Scientist: The target is a bacterial zinc finger DksA/TraR C4-type domain-containing protein: MKREERSALKSKIEAAIVKTTAELERLEEATKPIAPENAIGRVSRMDAINNRGVSEAALRSARRKLTNLKIALTKIDAENFGICARCKRPIAPARLMYMPESTECVRCADR

The starting design is an 83-residue minibinder: SPEEEDENEELLDDAPRVMRILPAGKGIDDNIIDGILYFAKAFLRRLGGVSDEELAKMSDAQILKLFFEVARRKLAERRARQQ

The predicted pose of the binder on its target:
Amino acid sequence: MKREERSALKSKIEAAIVKTTAELERLEEATKPIAPENAIGRVSRMDAINNRGVSEAALRSARRKLTNLKIALTKIDAENFGICARCKRPIAPARLMYMPESTECVRCADR
Amino acid sequence: SPEEEDENEELLDDAPRVMRILPAGKGIDDNIIDGILYFAKAFLRRLGGVSDEELAKMSDAQILKLFFEVARRKLAERRARQQ
Repeated sequence: MKREERSALKSKIEAAIVKTTAELERLEEATKPIAPENAIGRVSRMDAINNRGVSEAALRSARRKLTNLKIALTKIDAENFGICARCKRPIAPARLMYMPESTECVRCADR
Repeated sequence: SPEEEDENEELLDDAPRVMRILPAGKGIDDNIIDGILYFAKAFLRRLGGVSDEELAKMSDAQILKLFFEVARRKLAERRARQQ
């Protein structure tokens, strides 16, 4: 990966960390239990359960994404950066540019 | 070369995910994701027969429109070969 490409990717990772952190904070707020005295009965128990389930899935995904982004940032200057964790082949630079949290090449990820 | 074909296949493997990320049924808004454009340009250079000079003359919207057209065609061609 060229110096300019690596620098551009580092900036994208830093921006993605900021964005994903903000998304995490929003999702964590959305998954907090509604206090009983503030649960005004306008939201059914089933609606509250359904909303929580969707938010919890999004929360798990955002946490994993943030973890992988932070790992990518610590490794960005390493010679072995951008290597698939499963097959050990290089991850395509184009994949890293649109999905910098990637730890696997597209083929291993699609398995 | 075998290495070039492998790289081309990986771009083609990834293309459906990129196509799903772009706004469905709408053009490119002001919040264009530079990473998606990088991928589309790389795809068009290797699989679309578009030179760097041609890409430099195209707008972001033109690049993404052409990417969709070429990616859909290449994916259909691959499906037909695998039957």

Where do they meet?

Colleague: Binder helix 1 lies against the target's Arg89, Arg95, Tyr98, Val106 and Arg107, a mix of positive charges and hydrophobic surface. From binder helix 2, Tyr38 and Phe39 cover target Ala94, Met97 and Tyr98, with target Glu5 and Lys12 nearby. All structures and rankings here are computed predictions, with no measured affinities behind them.

Scientist: Take the start as our working design. What does Asp14Glu do?

Colleague: Asp14, in binder helix 1, forms a salt bridge with target Arg95, hydrogen-bonds to Tyr98 and rests against both and Val106. The mutant ranks worse, and the model cannot place it reliably. Since the charge is preserved, the extra methylene probably pushes the carboxylate out of position.

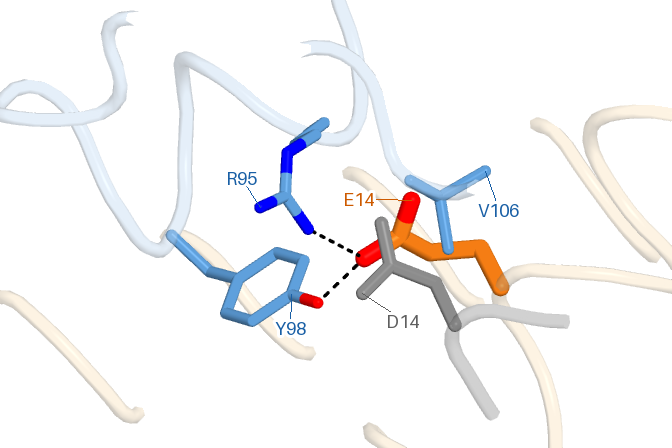
Asp14Glu beside target Arg95, Tyr98 and Val106, with the old side chain gray, the new one orange and target residues blue. Dashes in these pictures mark polar contacts in a single prediction; the text goes by what most predictions agree on, which may be fewer bonds.

Scientist: And Asp14Leu, replacing that same partner of target Arg95 and Tyr98?

Colleague: It is far less likely to bind, by the model, and has no dependable pose. Leucine branches like aspartate but offers neither charge nor side-chain hydrogen bonds, suggesting that this spot needs polar chemistry as well as fit.

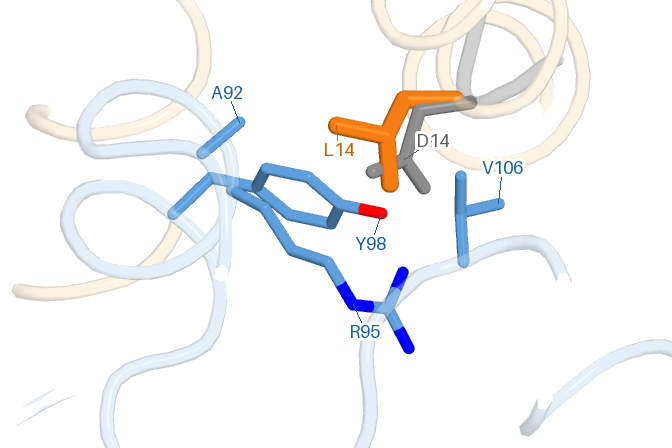
Asp14Leu laid onto the working design's pose, with target Ala92, Arg95, Tyr98 and Val106.

Scientist: What about Asp6Glu with Glu10Ala?

Colleague: Both sit in helix 1 and pair with target Arg89. Asp6 also pairs with target Arg107, while Glu10 touches Val106. The modelled interface deteriorates, leaving the placement uncertain. Removing one acid and lengthening another may disturb those salt bridges, but the effects cannot be separated.

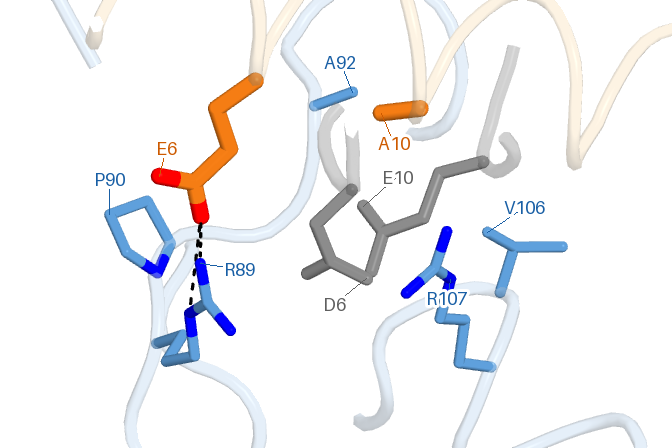
Asp6Glu and Glu10Ala near target Arg89, Val106 and Arg107.

Scientist: Suppose Asp14Leu comes with Phe39Arg.

Colleague: That replaces both the acid facing target Arg95 and a helix 2 ring lying on target Ala94 and Tyr98. This mutant ranks far worse, with no trustworthy pose. Asp14Leu does that alone, so we learn little about arginine at position 39.

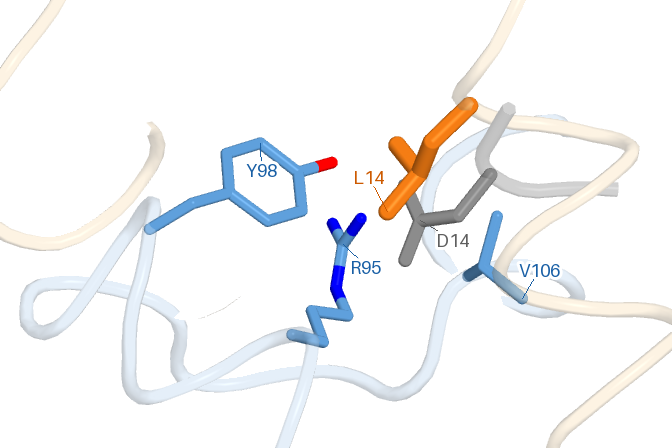
Asp14Leu from the double mutant, laid onto the working design's pose beside target Arg95, Tyr98 and Val106.

Scientist: How does Gly35Tyr fare?

Colleague: Gly35, in helix 2, just grazes target Lys12, Met97 and Tyr98. The mutant is expected to be a much weaker binder, and no convincing complex emerges. Glycine probably lets the helix approach closely, leaving too little room for an aromatic ring.

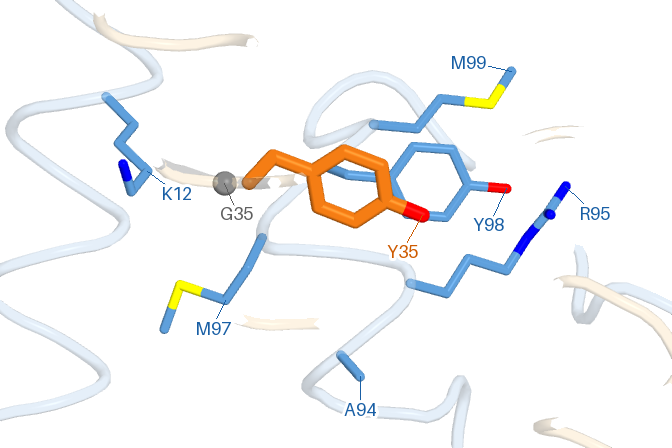
Gly35Tyr laid onto the working design's pose, among target Lys12, Ala94, Met97 and Tyr98.

Scientist: And Glu10Gly together with Arg17Pro?

Colleague: Glu10 contacts target Arg89 and Val106. Further along helix 1, Arg17 leans on target Tyr98 and pairs with Asp110, though it sits near the like-charged Arg95. The modelled interface deteriorates sharply, and the pose is unresolved. Glycine is flexible and proline lacks a backbone amide hydrogen, so either could destabilize the helix besides removing contacts.

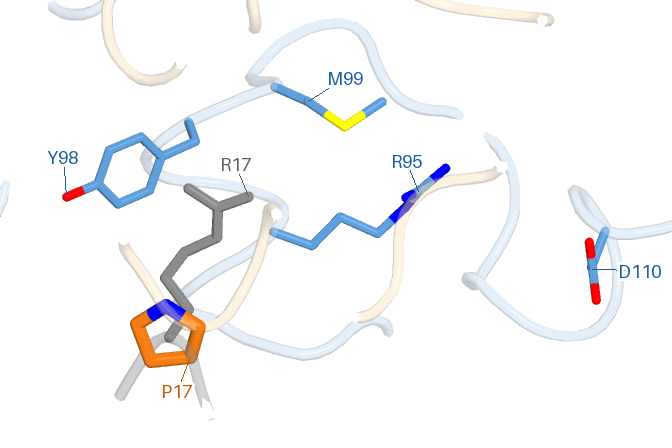
Arg17Pro with target Arg95, Tyr98, Met99 and Asp110.

Scientist: What happens with Glu10Gln alone?

Colleague: This neutralizes the acid paired with target Arg89 while preserving its length. The mutant ranks better and becomes the working design. Gln10 hydrogen-bonds to the backbone of target Pro90 and Ala92, and nestles against Ala92 and Val106. An amide can both donate and accept hydrogen bonds, which likely suits this loop better than a carboxylate does.

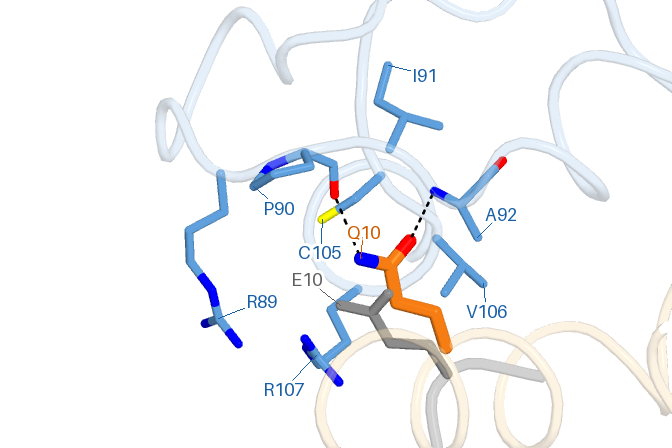
Glu10Gln beside target Arg89, Pro90, Ala92 and Val106.

Scientist: What does Asp34Ser do on that background?

Colleague: Asp34, in helix 2, makes only glancing contact with target Lys12. The modelled interface improves, so this mutation is carried forward too. Ser34 hydrogen-bonds to that lysine. Its small hydroxyl may meet the amine more comfortably than the acid could, despite lacking the opposite charge.

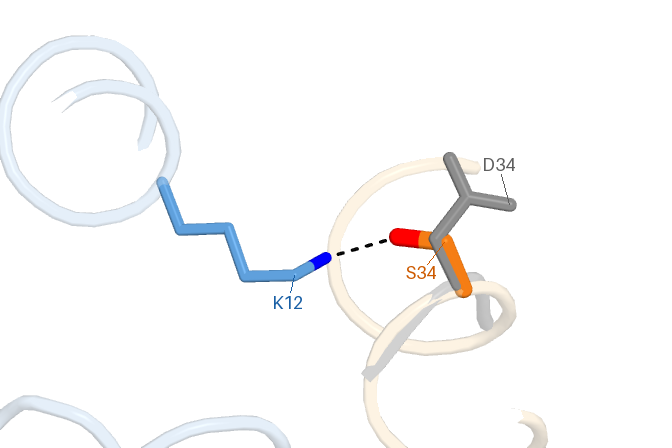
Asp34Ser next to target Lys12.

Scientist: And Ser34Leu?

Colleague: That exchanges the hydroxyl bonded to target Lys12 for a larger, nonpolar group. By the model, the mutant is less likely to bind, so serine stays. The binder adopts a different pose, with Leu34 against target Leu27. Added bulk and the missing hydrogen bond plausibly disfavor the original arrangement.

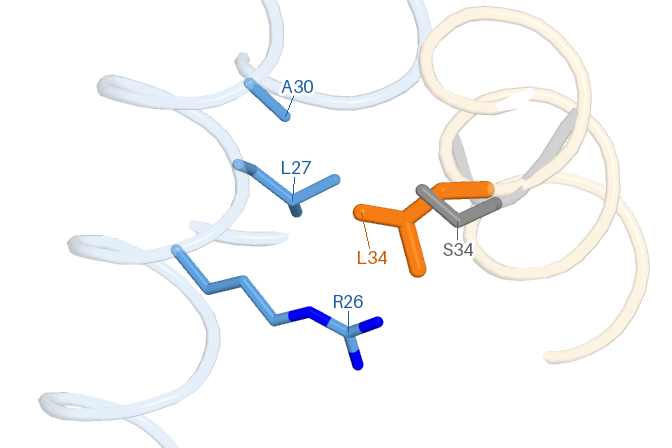
Ser34Leu near target Arg26, Leu27 and Ala30, with the previous binder laid onto the new pose.

Scientist: What about Leu11Ala?

Colleague: Leu11, in helix 1, only brushes target Ala92 and Ala94. The mutant ranks worse. Ala11 has no consistent target contact, and neighboring Gln10 loses its hydrogen bonds to the target loop and its packing against Ala92. Leucine may therefore help position its neighbor, a role its own light contacts would not reveal.

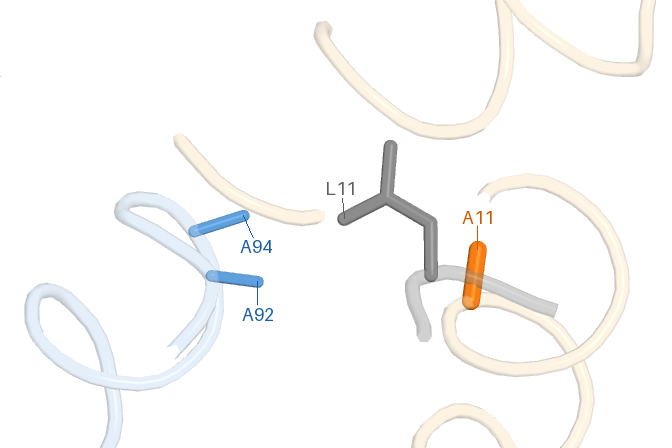
Leu11Ala facing target Ala92 and Ala94.

Scientist: How does Val18Phe compare?

Colleague: Val18 sits in helix 1 against target Tyr98. A much weaker binder is expected, and its placement is unreliable. Binder residues 14, 17, 21 and 39 already surround that tyrosine, so a phenyl ring probably overcrowds the group.

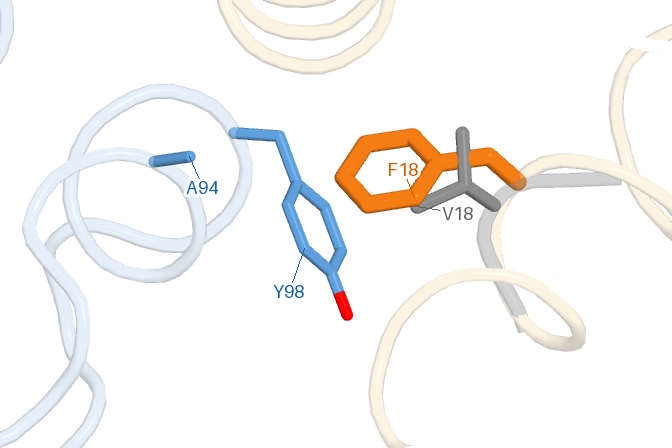
Val18Phe laid onto the working design's pose, beside target Ala94 and Tyr98.

Scientist: Consider Gln10Asp with Ile21Val.

Colleague: Gln10 bonds to the target loop backbone, and Ile21, also in helix 1, touches target Tyr98. Shortening both makes the modelled interface deteriorate. Asp10 keeps contact with target Val106 but trades the loop bonds for a salt bridge to Arg107, which binder Asp13 loses. Val21 no longer reaches the target consistently. Either mutation could be responsible, and the new salt bridge seems merely to displace an existing one.

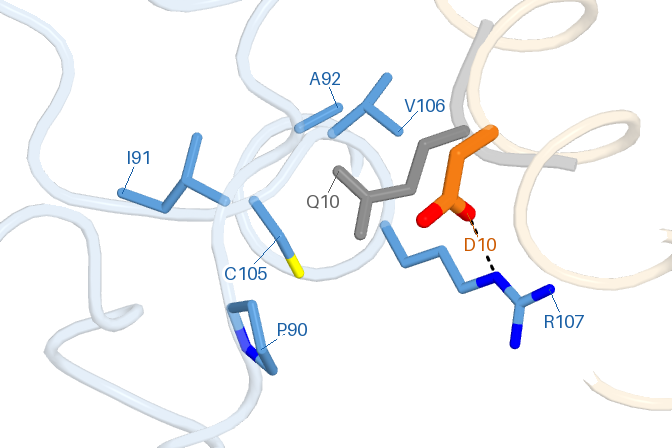
Gln10Asp with target Pro90, Ala92, Val106 and Arg107.

Scientist: What does Pro23Asp do?

Colleague: Pro23, in helix 1, has no lasting contact with the target. The ranking is about the same, and the working design keeps proline. Asp23 finds no steady partner either, which probably explains the indifference.

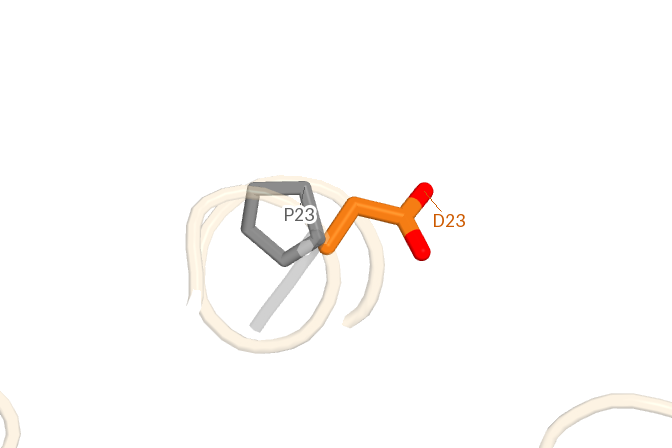
Pro23Asp, with no target residue close enough to be drawn.

Scientist: And Ile32Leu plus Ile33Met?

Colleague: Neither of these helix 2 isoleucines touches the target steadily. The mutant is more likely to bind, by the model, and both mutations join the working design. Leu32 just skims target Tyr98, while Met33 makes no persistent contact, so contacts hardly explain the gain. Both new residues generally favor helices more than beta-branched isoleucine does, which might help, but neither can be credited alone.

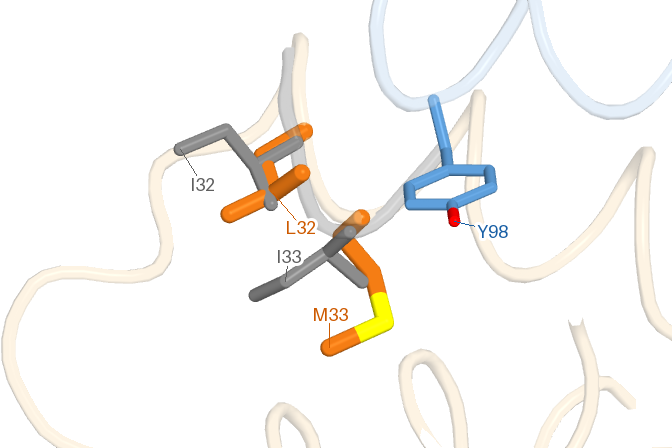
Ile32Leu and Ile33Met, shown with target Tyr98.

Scientist: What happens with Asn31Arg?

Colleague: Asn31, in helix 2, lies against target Lys12, with hydrogen bonds involving the backbone and side chain of each. This mutant ranks far worse. The binder docks differently, with Arg31 on target Ala30. A long, positive side chain probably cannot reproduce that compact network and may repel the lysine.

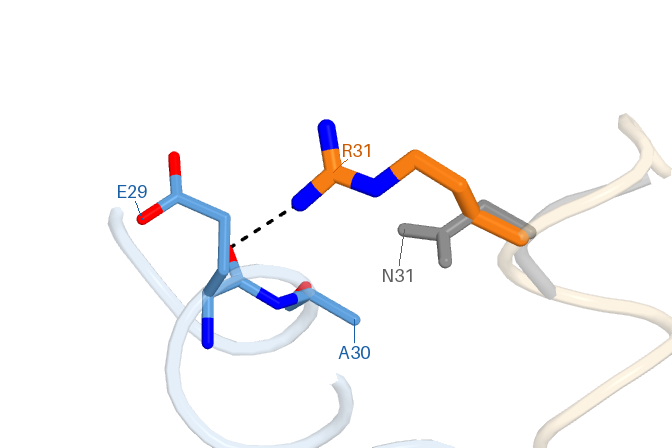
Asn31Arg near target Glu29 and Ala30, with the previous binder laid onto the new pose.

Scientist: And Leu32Val, at the position skimming target Tyr98?

Colleague: It is expected to be a weaker binder, so leucine stays. The pose shifts, Val32 meets target Asn51, and binder Asp13 loses its salt bridge to target Arg107. Valine is beta-branched like the original isoleucine, hinting that branching next to the backbone suits this position poorly.

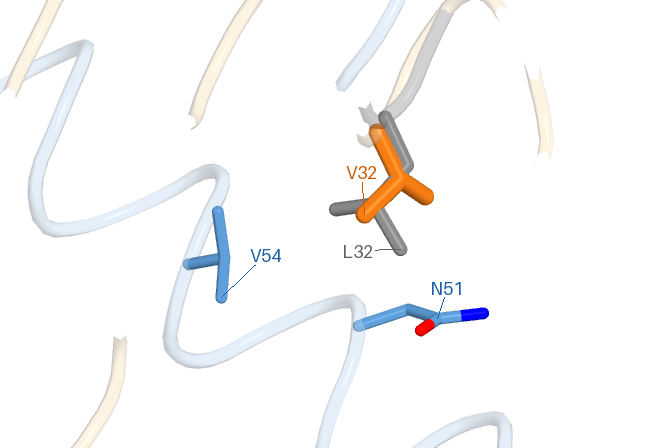
Leu32Val near target Asn51 and Val54, with the previous binder laid onto the new pose.

Scientist: Which design ranks best overall?

Colleague: The one carrying Glu10Gln, Ile32Leu, Ile33Met and Asp34Ser. It ranks far better than the start, and its interface is predicted with confidence. Its sequence is: SPEEEDENEQLLDDAPRVMRILPAGKGIDDNLMSGILYFAKAFLRRLGGVSDEELAKMSDAQILKLFFEVARRKLAERRARQQ

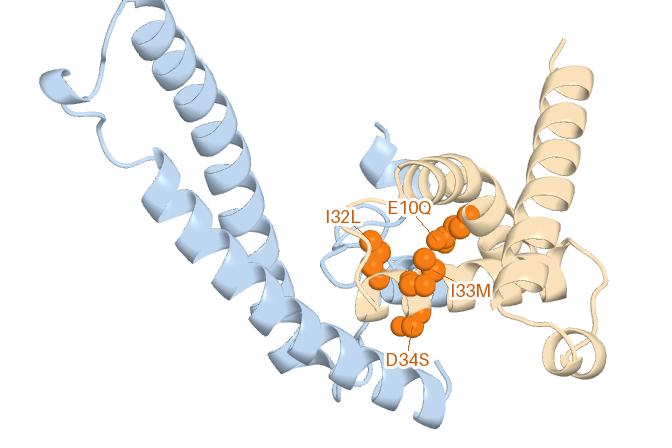
The final complex, with the target pale blue, the binder pale orange and side chains that differ from the start as orange spheres.

Scientist: So what does this target want from a binder?

Colleague: On helix 1, the predictions favor a short acid at position 14, engaging target Arg95 and Tyr98, and glutamine at 10, reaching the backbone of target Pro90 and Ala92, with Leu11 beside it in the binder. Acids at binder positions 6, 9 and 13 complement target Arg89 and Arg107 in the final model. Binder Arg17, Val18, Ile21 and Phe39 enclose target Tyr98, while binder Tyr38 covers target Ala94 and Met97 and hydrogen-bonds to Glu5, though several of these positions are not tested individually.

On helix 2, the predictions favor compact polar residues facing target Lys12, namely asparagine at 31 and serine at 34, along with leucine at 32, accompanied by methionine at 33. Nearby, binder Asp29 pairs with target Lys19 from a loop. They disfavor aromatic bulk at 18 or 35, a longer or nonpolar residue at 14, arginine at 31, valine at 32, leucine at 34 and, probably, helix-breaking residues along the contact face of helix 1.